# Mutating a minibinder against a Deferribacter DUF1844 protein

The target was a DUF1844 domain-containing protein from Deferribacter, possibly a single domain of it.

Target sequence: MDEKSYFETLFFSLVTTFETNALIAMGKISNPVTGKLEKDLDAAKMNIDILRMIKDRTKNNLSEKEEKHLTAAITNLELNYVEELKLNGKS

Its site was a mostly helical surface with an adjoining loop, and the binder was a 66-residue minibinder.

Starting binder: SISIEDLKLVAKGLNEPQAVFFIYLAIKYGEVDLSEEEVYEILKEVFPEKADKAFENYKEIVEALQ

Structure prediction before any mutation:
């Protein structure tokens, strides 16, 4: 087994866990428990912040692939989050 | 890129909804190149008793996020 490749896949799966949670909380995909589109923007923010914390604590310890993916995920989620705030009249 | 062997091994450690989204994002980010039929075969291997439900969830995610 190539442990490095497997651990990179595990890191990807960790990132997608919080990315999925944020998308669910922004109503982009259905809540798998209720089967409904629901919004909880505080939960969305928490999951995005978890990814930001992971990025900060892994600084200079990620492969180029890992860093590119994590950065892209955070950027996309933050853009969606700001748009959701606008739709709810917060800005 | 992610090998299919690693994809399956990691997916087996996730619950079914999480594994479906993990596979979807692996395809979306270009980490694997899988046809819809290949996704179903992987889901049959990883979740043999839930494969049909898992595949329905996968198709719903593709439509919702395409």
């Amino acid at each position: 087994m190539d442990e490095k490749s497997y651990f990179e896949t595990l890191f990807f799966s960790l990132v997608t866990t919080f990315e999925t949670n944020a998308l669910i909380a922004m109503g982009k995909i259905s809540n798998p428990v209720t089967g409904k589109l629901e919004k909880d923007l505080d939960a969305a923010k928490m999951n995005i912040d978890i990814l930001r914390m992971i990025k900060d604590r892994t600084k200079n310890n990620l492969s180029e692939k890992e860093e590119k993916h994590l950065t892209a995920a955070i950027t996309n989620l933050e853009l969606n989050y700001v748009e959701e705030l606008k739709l709810n009249g917060k800005s | 890129s992610i090998s299919i062997e690693d994809l399956k091994l990691v997916a087996k450690g996730l619950n079914e909804p999480q594994a479906v989204f993990f596979i979807y994002l692996a395809i979306k980010y270009g980490e694997v190149d899988l046809s819809e039929e290949e996704v179903y075969e992987i889901l049959k291997e990883v979740f043999p008793e839930k494969a049909d439900k898992a595949f329905e969830n996968y198709k719903e995610i593709v439509e919702a996020l395409q």

All structures were modelled, and each effect on binding was computed rather than measured.

In the starting model, binder helix 1 lay against target Y6, T9 and L10. Binder helix 2 ran along target F12, T16, E19 and T20 and reached target H69. From helix 4, binder L65 touched the target loop at K28 and I29. Each variant was made from the running best and compared with it.

## L25I+L65N

In this model, L25I+L65N appeared to leave the binder worse at binding the target. Binder L25 had rested against target T16 and E19, and binder L65 against target K28 and I29. The variant could not be placed reliably, so its contacts offered no explanation. A β-branched residue in helix 2 or the loss of a nonpolar loop contact could have been responsible. The starting design was kept.

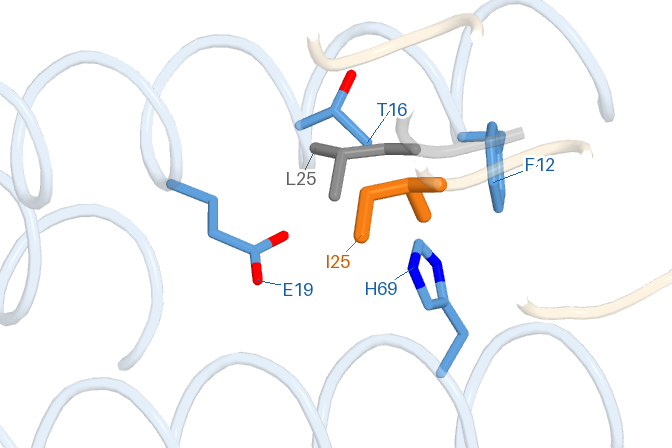
L25I near target F12, T16, E19 and H69, with the old side chain gray, the new one orange and target residues blue. Only one of the repeated predictions is pictured each time, with dashes for its possible hydrogen bonds; the description keeps to bonds found in a majority of the models.

## Q18N

Predicted binding after Q18N was tentatively improved. Binder Q18, in helix 2, had packed against target T17, which the shorter asparagine only grazed. Binder D6 also lost its hydrogen bond to target S5. These losses did not explain the gain. Q18N was carried forward.

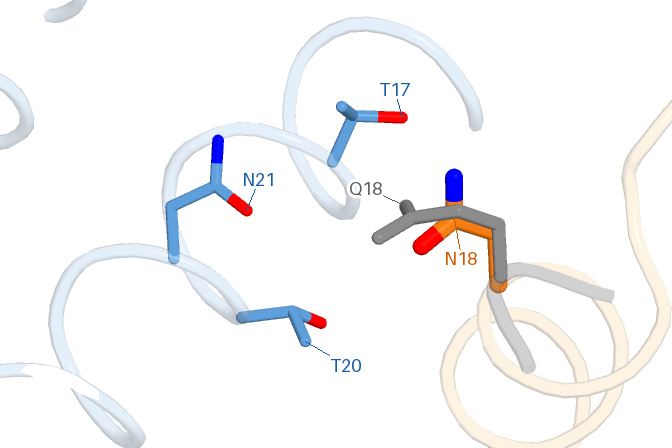
Q18N beside target T17, T20 and N21.

## F21I+Y29H

The predicted interface for F21I+Y29H was likely far worse than that of the running best. In helix 2, binder F21 had contacted target T20 and I29, while binder Y29 lay against target F12, E19 and H69 and hydrogen-bonded to that glutamate. No dependable bound arrangement emerged. Shrinking two large aromatics may have removed too much packing surface, though their effects could not be separated. Both mutations were dropped.

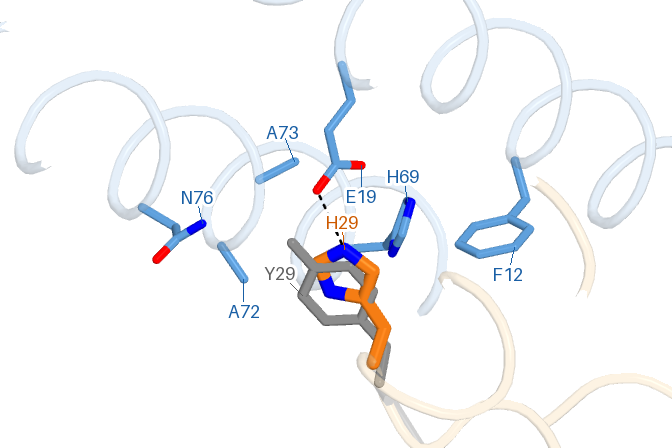
Y29H among target F12, E19, H69 and A73.

## N57Y

N57Y was predicted to favor complex formation by a large margin. Binder N57, in helix 4, had made no lasting target contact. Tyrosine reached the target loop, packing against I29 and P32 and hydrogen-bonding to the backbone of S30. Binder E60 and I61 also gained contact with target I29, although binder L65 lost it and binder Y29 stopped packing against target E19.

Tyrosine plausibly suited this loop by offering a ring to its nonpolar side chains and a hydroxyl to its backbone. N57Y joined Q18N in the running best.

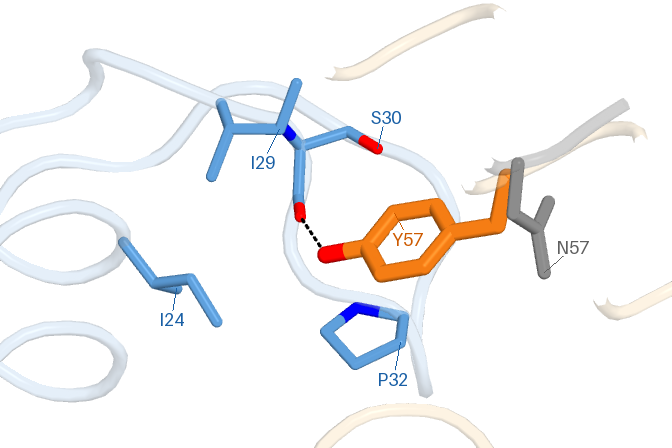
N57Y with target I24, I29, S30 and P32.

## L9F+Y29R

L9F+Y29R was flagged as probably looser in predicted binding than the running best. In helix 1, binder F9 kept the leucine's contact with target Y6 but not with target M1. Binder R29 replaced the hydrogen bond to target E19 with a salt bridge, stayed against target H69 and left target F12. Among other shifts, binder Y57 and E60 lost contact with target I29. The new charge pair was evidently not enough to improve this combination, and neither mutation was kept.

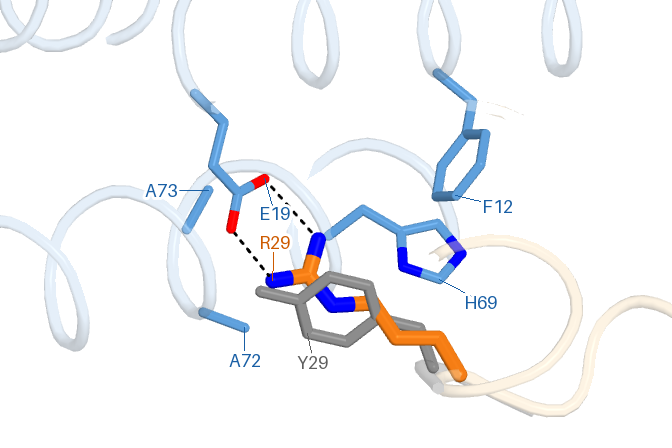
Y29R near target F12, E19 and H69.

## L25Q+Y29R

In this model, L25Q+Y29R appeared to make the binder better at binding the target. Binder L25 had simply packed against target T16 and E19. Glutamine kept target T16, added target F12 and hydrogen-bonded to target E19. Binder R29 again left target F12 and formed the salt bridge, now adding a hydrogen bond to the backbone of target H69. Binder F21 shifted from target I24 and I29 toward T16, E19 and L23, and binder Y57 lost target I29.

Glutamine may have complemented arginine by covering the vacated phenylalanine and giving the carboxylate another polar partner, but neither mutation was tested alone. Both were carried forward.

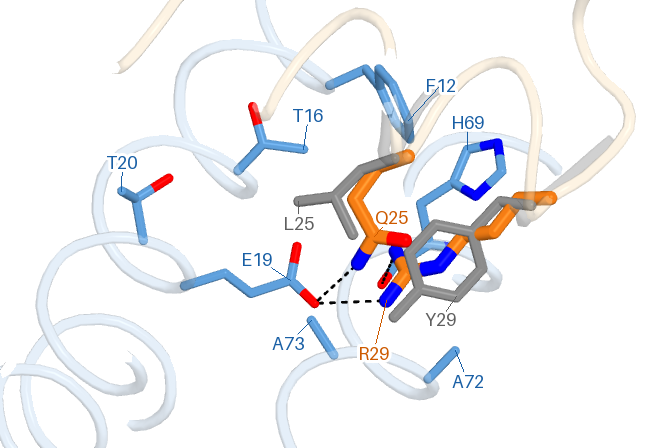
L25Q and Y29R with target F12, T16, E19 and H69.

## F21Y

Predicted binding after F21Y was tentatively unchanged. Both rings lay against target T16, E19, T20 and L23. The added hydroxyl hydrogen-bonded to target E19 while binder Q25 lost its own bond to that residue, suggesting that one interaction merely replaced another. The running best retained F21.

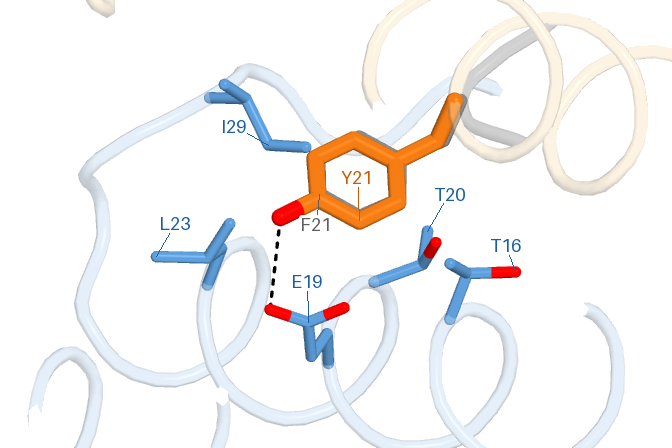
F21Y beside target T16, E19, T20 and L23.

## I61R

The modelled interface for I61R was likely much poorer than that of the running best. Binder I61, in helix 4, had rested on target I29, and with arginine there the binder had no trustworthy placement. A long, charged side chain was probably a poor substitute in a contact between two isoleucines. The mutation was discarded.

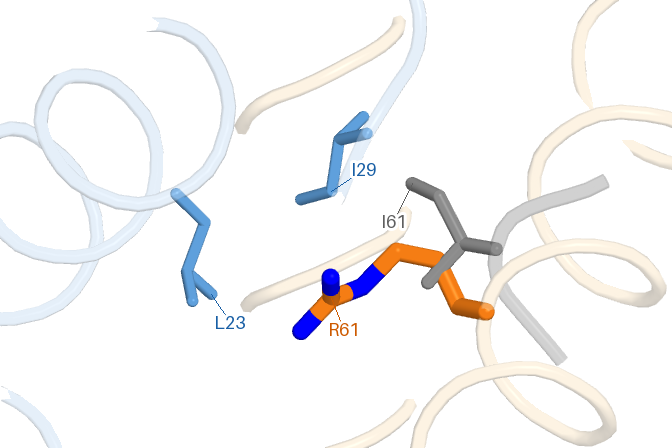
I61R near target L23 and I29.

## F22E+Y57S

F22E+Y57S was predicted to disfavor complex formation strongly. Binder F22, in helix 2, had sat against target T9, F12 and S13, while binder Y57 held the target loop at S30 and P32. The new complex was too uncertain to assign contacts. Glutamate may have put charge into a packed patch, and serine was probably too short to reach the loop. Either could have mattered, and both were dropped.

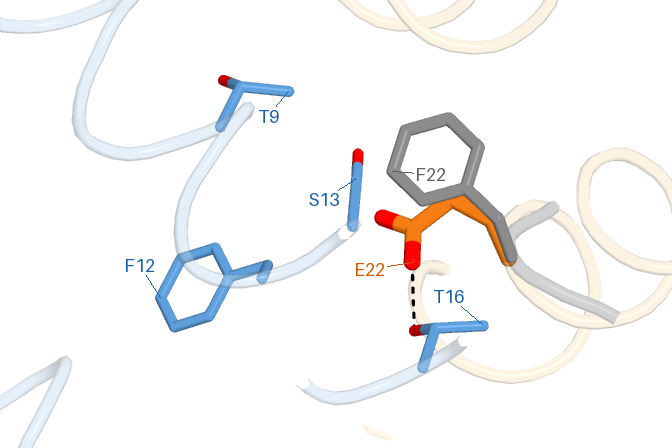
F22E among target T9, F12, S13 and T16.

## L9K

L9K was flagged as probably indistinguishable from the running best in predicted binding. Lysine touched target Y6 as leucine had, perhaps using its aliphatic stem while its charge stayed in solvent. Binder L9 was retained.

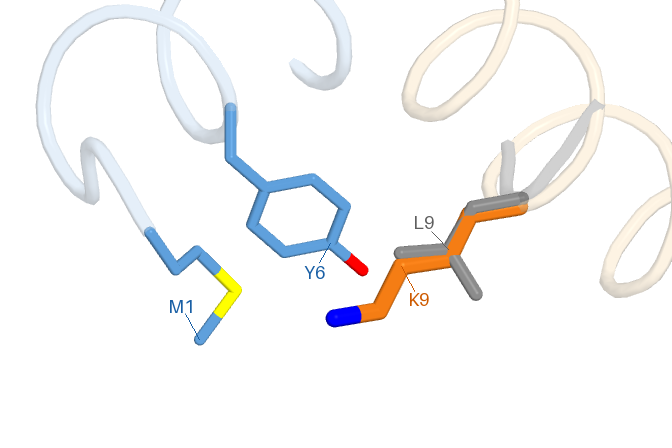
L9K beside target M1 and Y6.

## F21W+E31Y

In this model, F21W+E31Y appeared to leave the binder far worse at binding the target. Binder W21 kept target T20 and L23 but traded target T16 and E19 for I29. In a binder loop, Y31 preserved the hydrogen bond to target H69 and touched target F12, but gave up the glutamate's salt bridge to target K65. Binder Q25 also lost target F12 and its bond to target E19. Added bulk may have disrupted these polar pairings, though neither mutation was isolated. The running best stood.

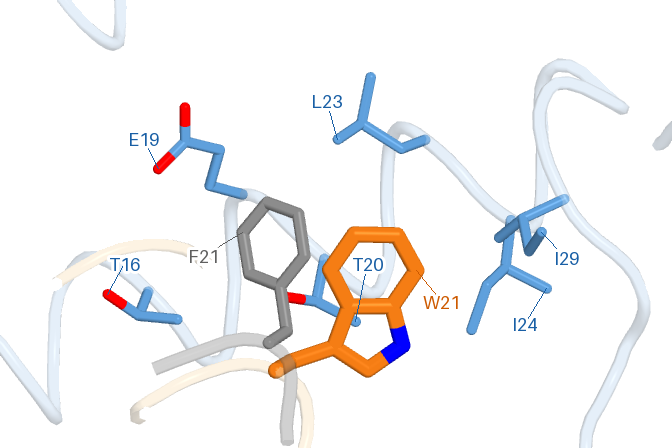
F21W with target T16, E19, T20, L23 and I29.

## E60M

Predicted binding after E60M was tentatively reduced. Binder E60, in helix 4, had hydrogen-bonded to target S30, whereas methionine only packed against target I29 and S30. The nonpolar contact apparently did not make up for losing the carboxylate, so the glutamate stayed.

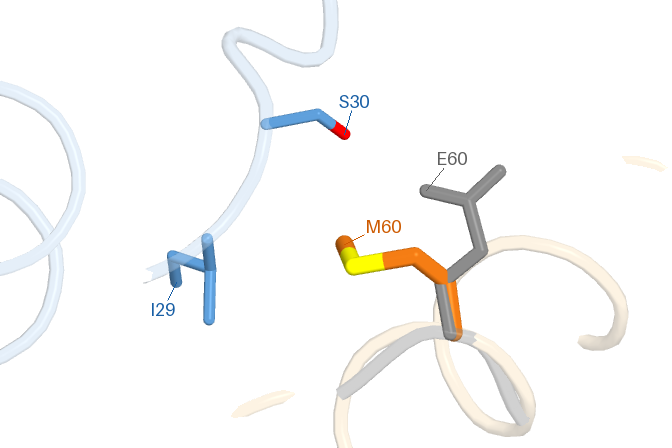
E60M next to target I29 and S30.

## Y57W

The computed interface for Y57W was likely worse than that of the running best. Tryptophan kept target P32 and added target I29, which binder F21 also regained. However, the hydrogen bond to the backbone of target S30 disappeared, suggesting that a well-placed hydroxyl was worth more than a larger ring. The mutation was not kept.

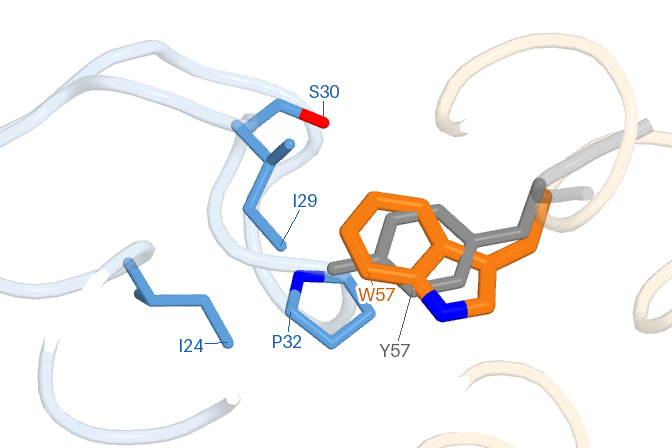
Y57W near target I24, I29, S30 and P32.

## F22I+L65N

F22I+L65N was expected to make complex formation much less favorable. It replaced the binder's ring against target T9, F12 and S13 and its leucine against target I29, and no reliable binding geometry resulted. Isoleucine may not have filled the ring's space, but L65N had also appeared in an earlier variant that could not be placed, so the cause remained open. Both were discarded.

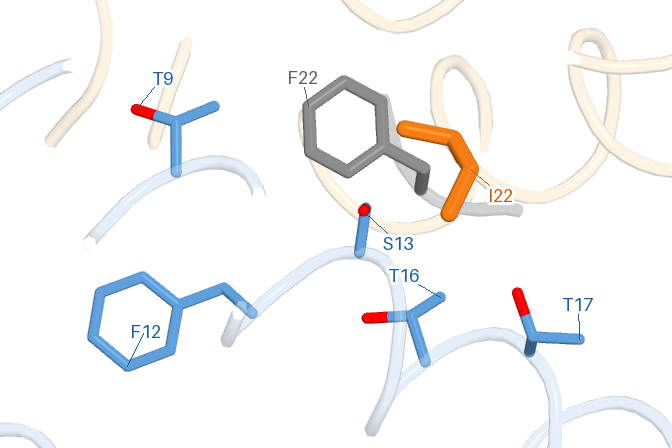
F22I among target T9, F12, S13 and T16.

## I27V+Y57F

I27V+Y57F was flagged as probably far looser in modelled binding than the running best. Binder position 27, in helix 2, made no persistent target contact with either side chain. Binder F57 touched target T20, I24 and P32 but had no hydroxyl for the backbone of target S30, which binder E60 bonded instead. This fitted a role for the tyrosine hydroxyl, although I27V might have disturbed the binder's own packing. Neither was carried forward.

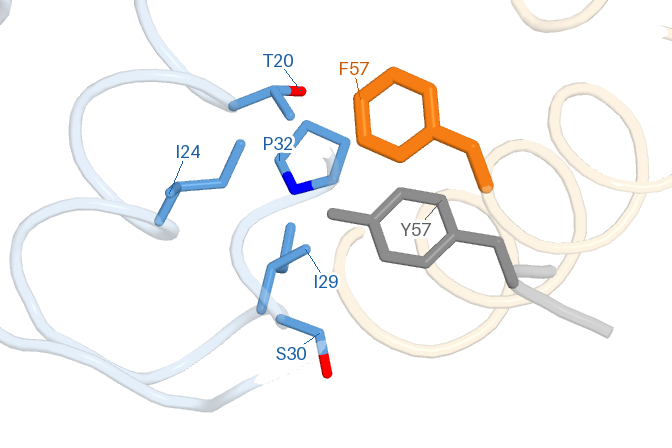
Y57F with target T20, I24, S30 and P32.

## E60Y

In this model, E60Y appeared to make the binder much worse at binding the target. In place of the glutamate's bond to target S30, tyrosine bonded to that residue's backbone and packed against target I29 and S30. Meanwhile, binder I61 lost target I29 and binder I2 lost target F12. As with methionine, removing the carboxylate seemed costly, and the ring may also have displaced its neighbor. The running best was unchanged.

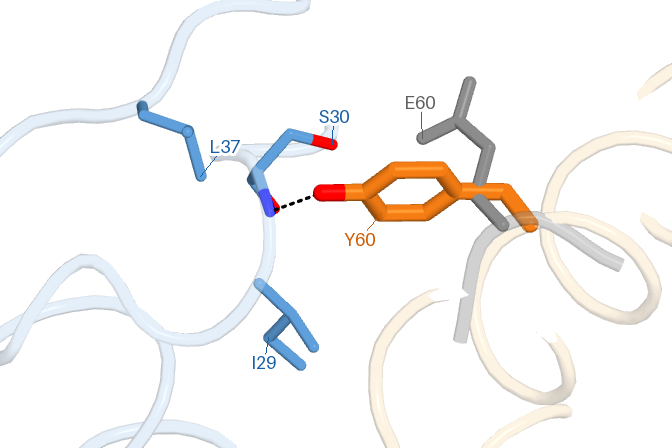
E60Y beside target I29, S30 and L37.

## D6N+R29Y

Predicted binding after D6N+R29Y was, tentatively, about the same. In helix 1, binder N6 kept target Y6, added target T9 and hydrogen-bonded to target S5. Binder Y29 packed against target F12 and H69 without the arginine's salt bridge or backbone bond, and binder E31 moved from target H69 to F12. Gains and losses may have cancelled, or both mutations may have been nearly neutral. Neither was adopted.

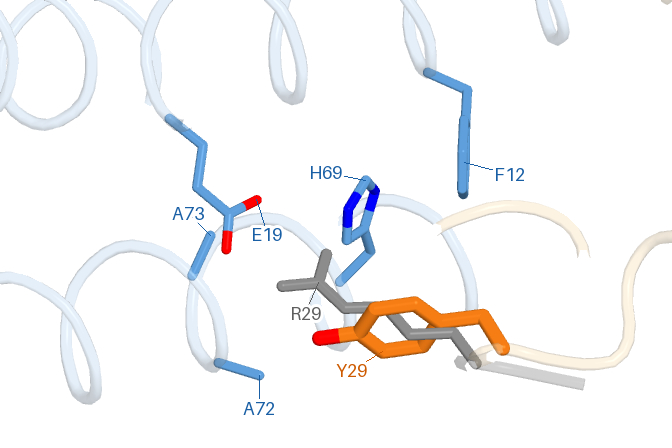
R29Y near target F12, E19 and H69.

## Q18N+L25Q+Y29R+N57Y

The best design overall carried these four mutations. Its interface was modelled with confidence, and it was predicted to bind far better than the starting design.

Final binder: SISIEDLKLVAKGLNEPNAVFFIYQAIKRGEVDLSEEEVYEILKEVFPEKADKAFEYYKEIVEALQ

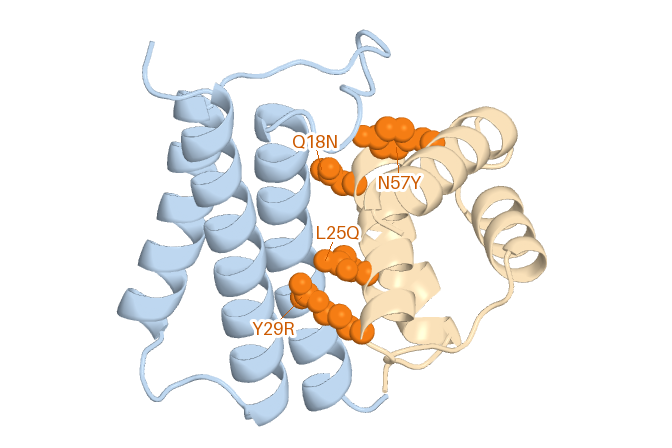
The final complex, with the target pale blue, the binder pale orange and the side chains changed by Q18N+L25Q+Y29R+N57Y as orange spheres.

At the target loop, the predictions favored tyrosine at binder position 57, with its ring on target P32 and a hydrogen bond to the backbone of target S30. Beside it, they favored binder E60 as a polar partner for target S30 and nonpolar binder I61 against target I29.

Along the target helices, the favored design kept aromatic binder F21 and F22 and the shorter amide of binder N18. It met target E19 with binder Q25 and R29, and target K65 with binder E31. Support for binder positions 22, 25, 29, 31 and 65 came only from paired mutations. The binder tolerated lysine at 9, tyrosine at 21 and, alongside D6N, tyrosine at 29.

The predictions argued against arginine at binder position 61, methionine or tyrosine at 60, and rings without a hydroxyl at 57. They also disfavored the combinations that removed the ring at binder position 21 or 22, put asparagine at 65, or paired tryptophan at 21 with tyrosine at 31.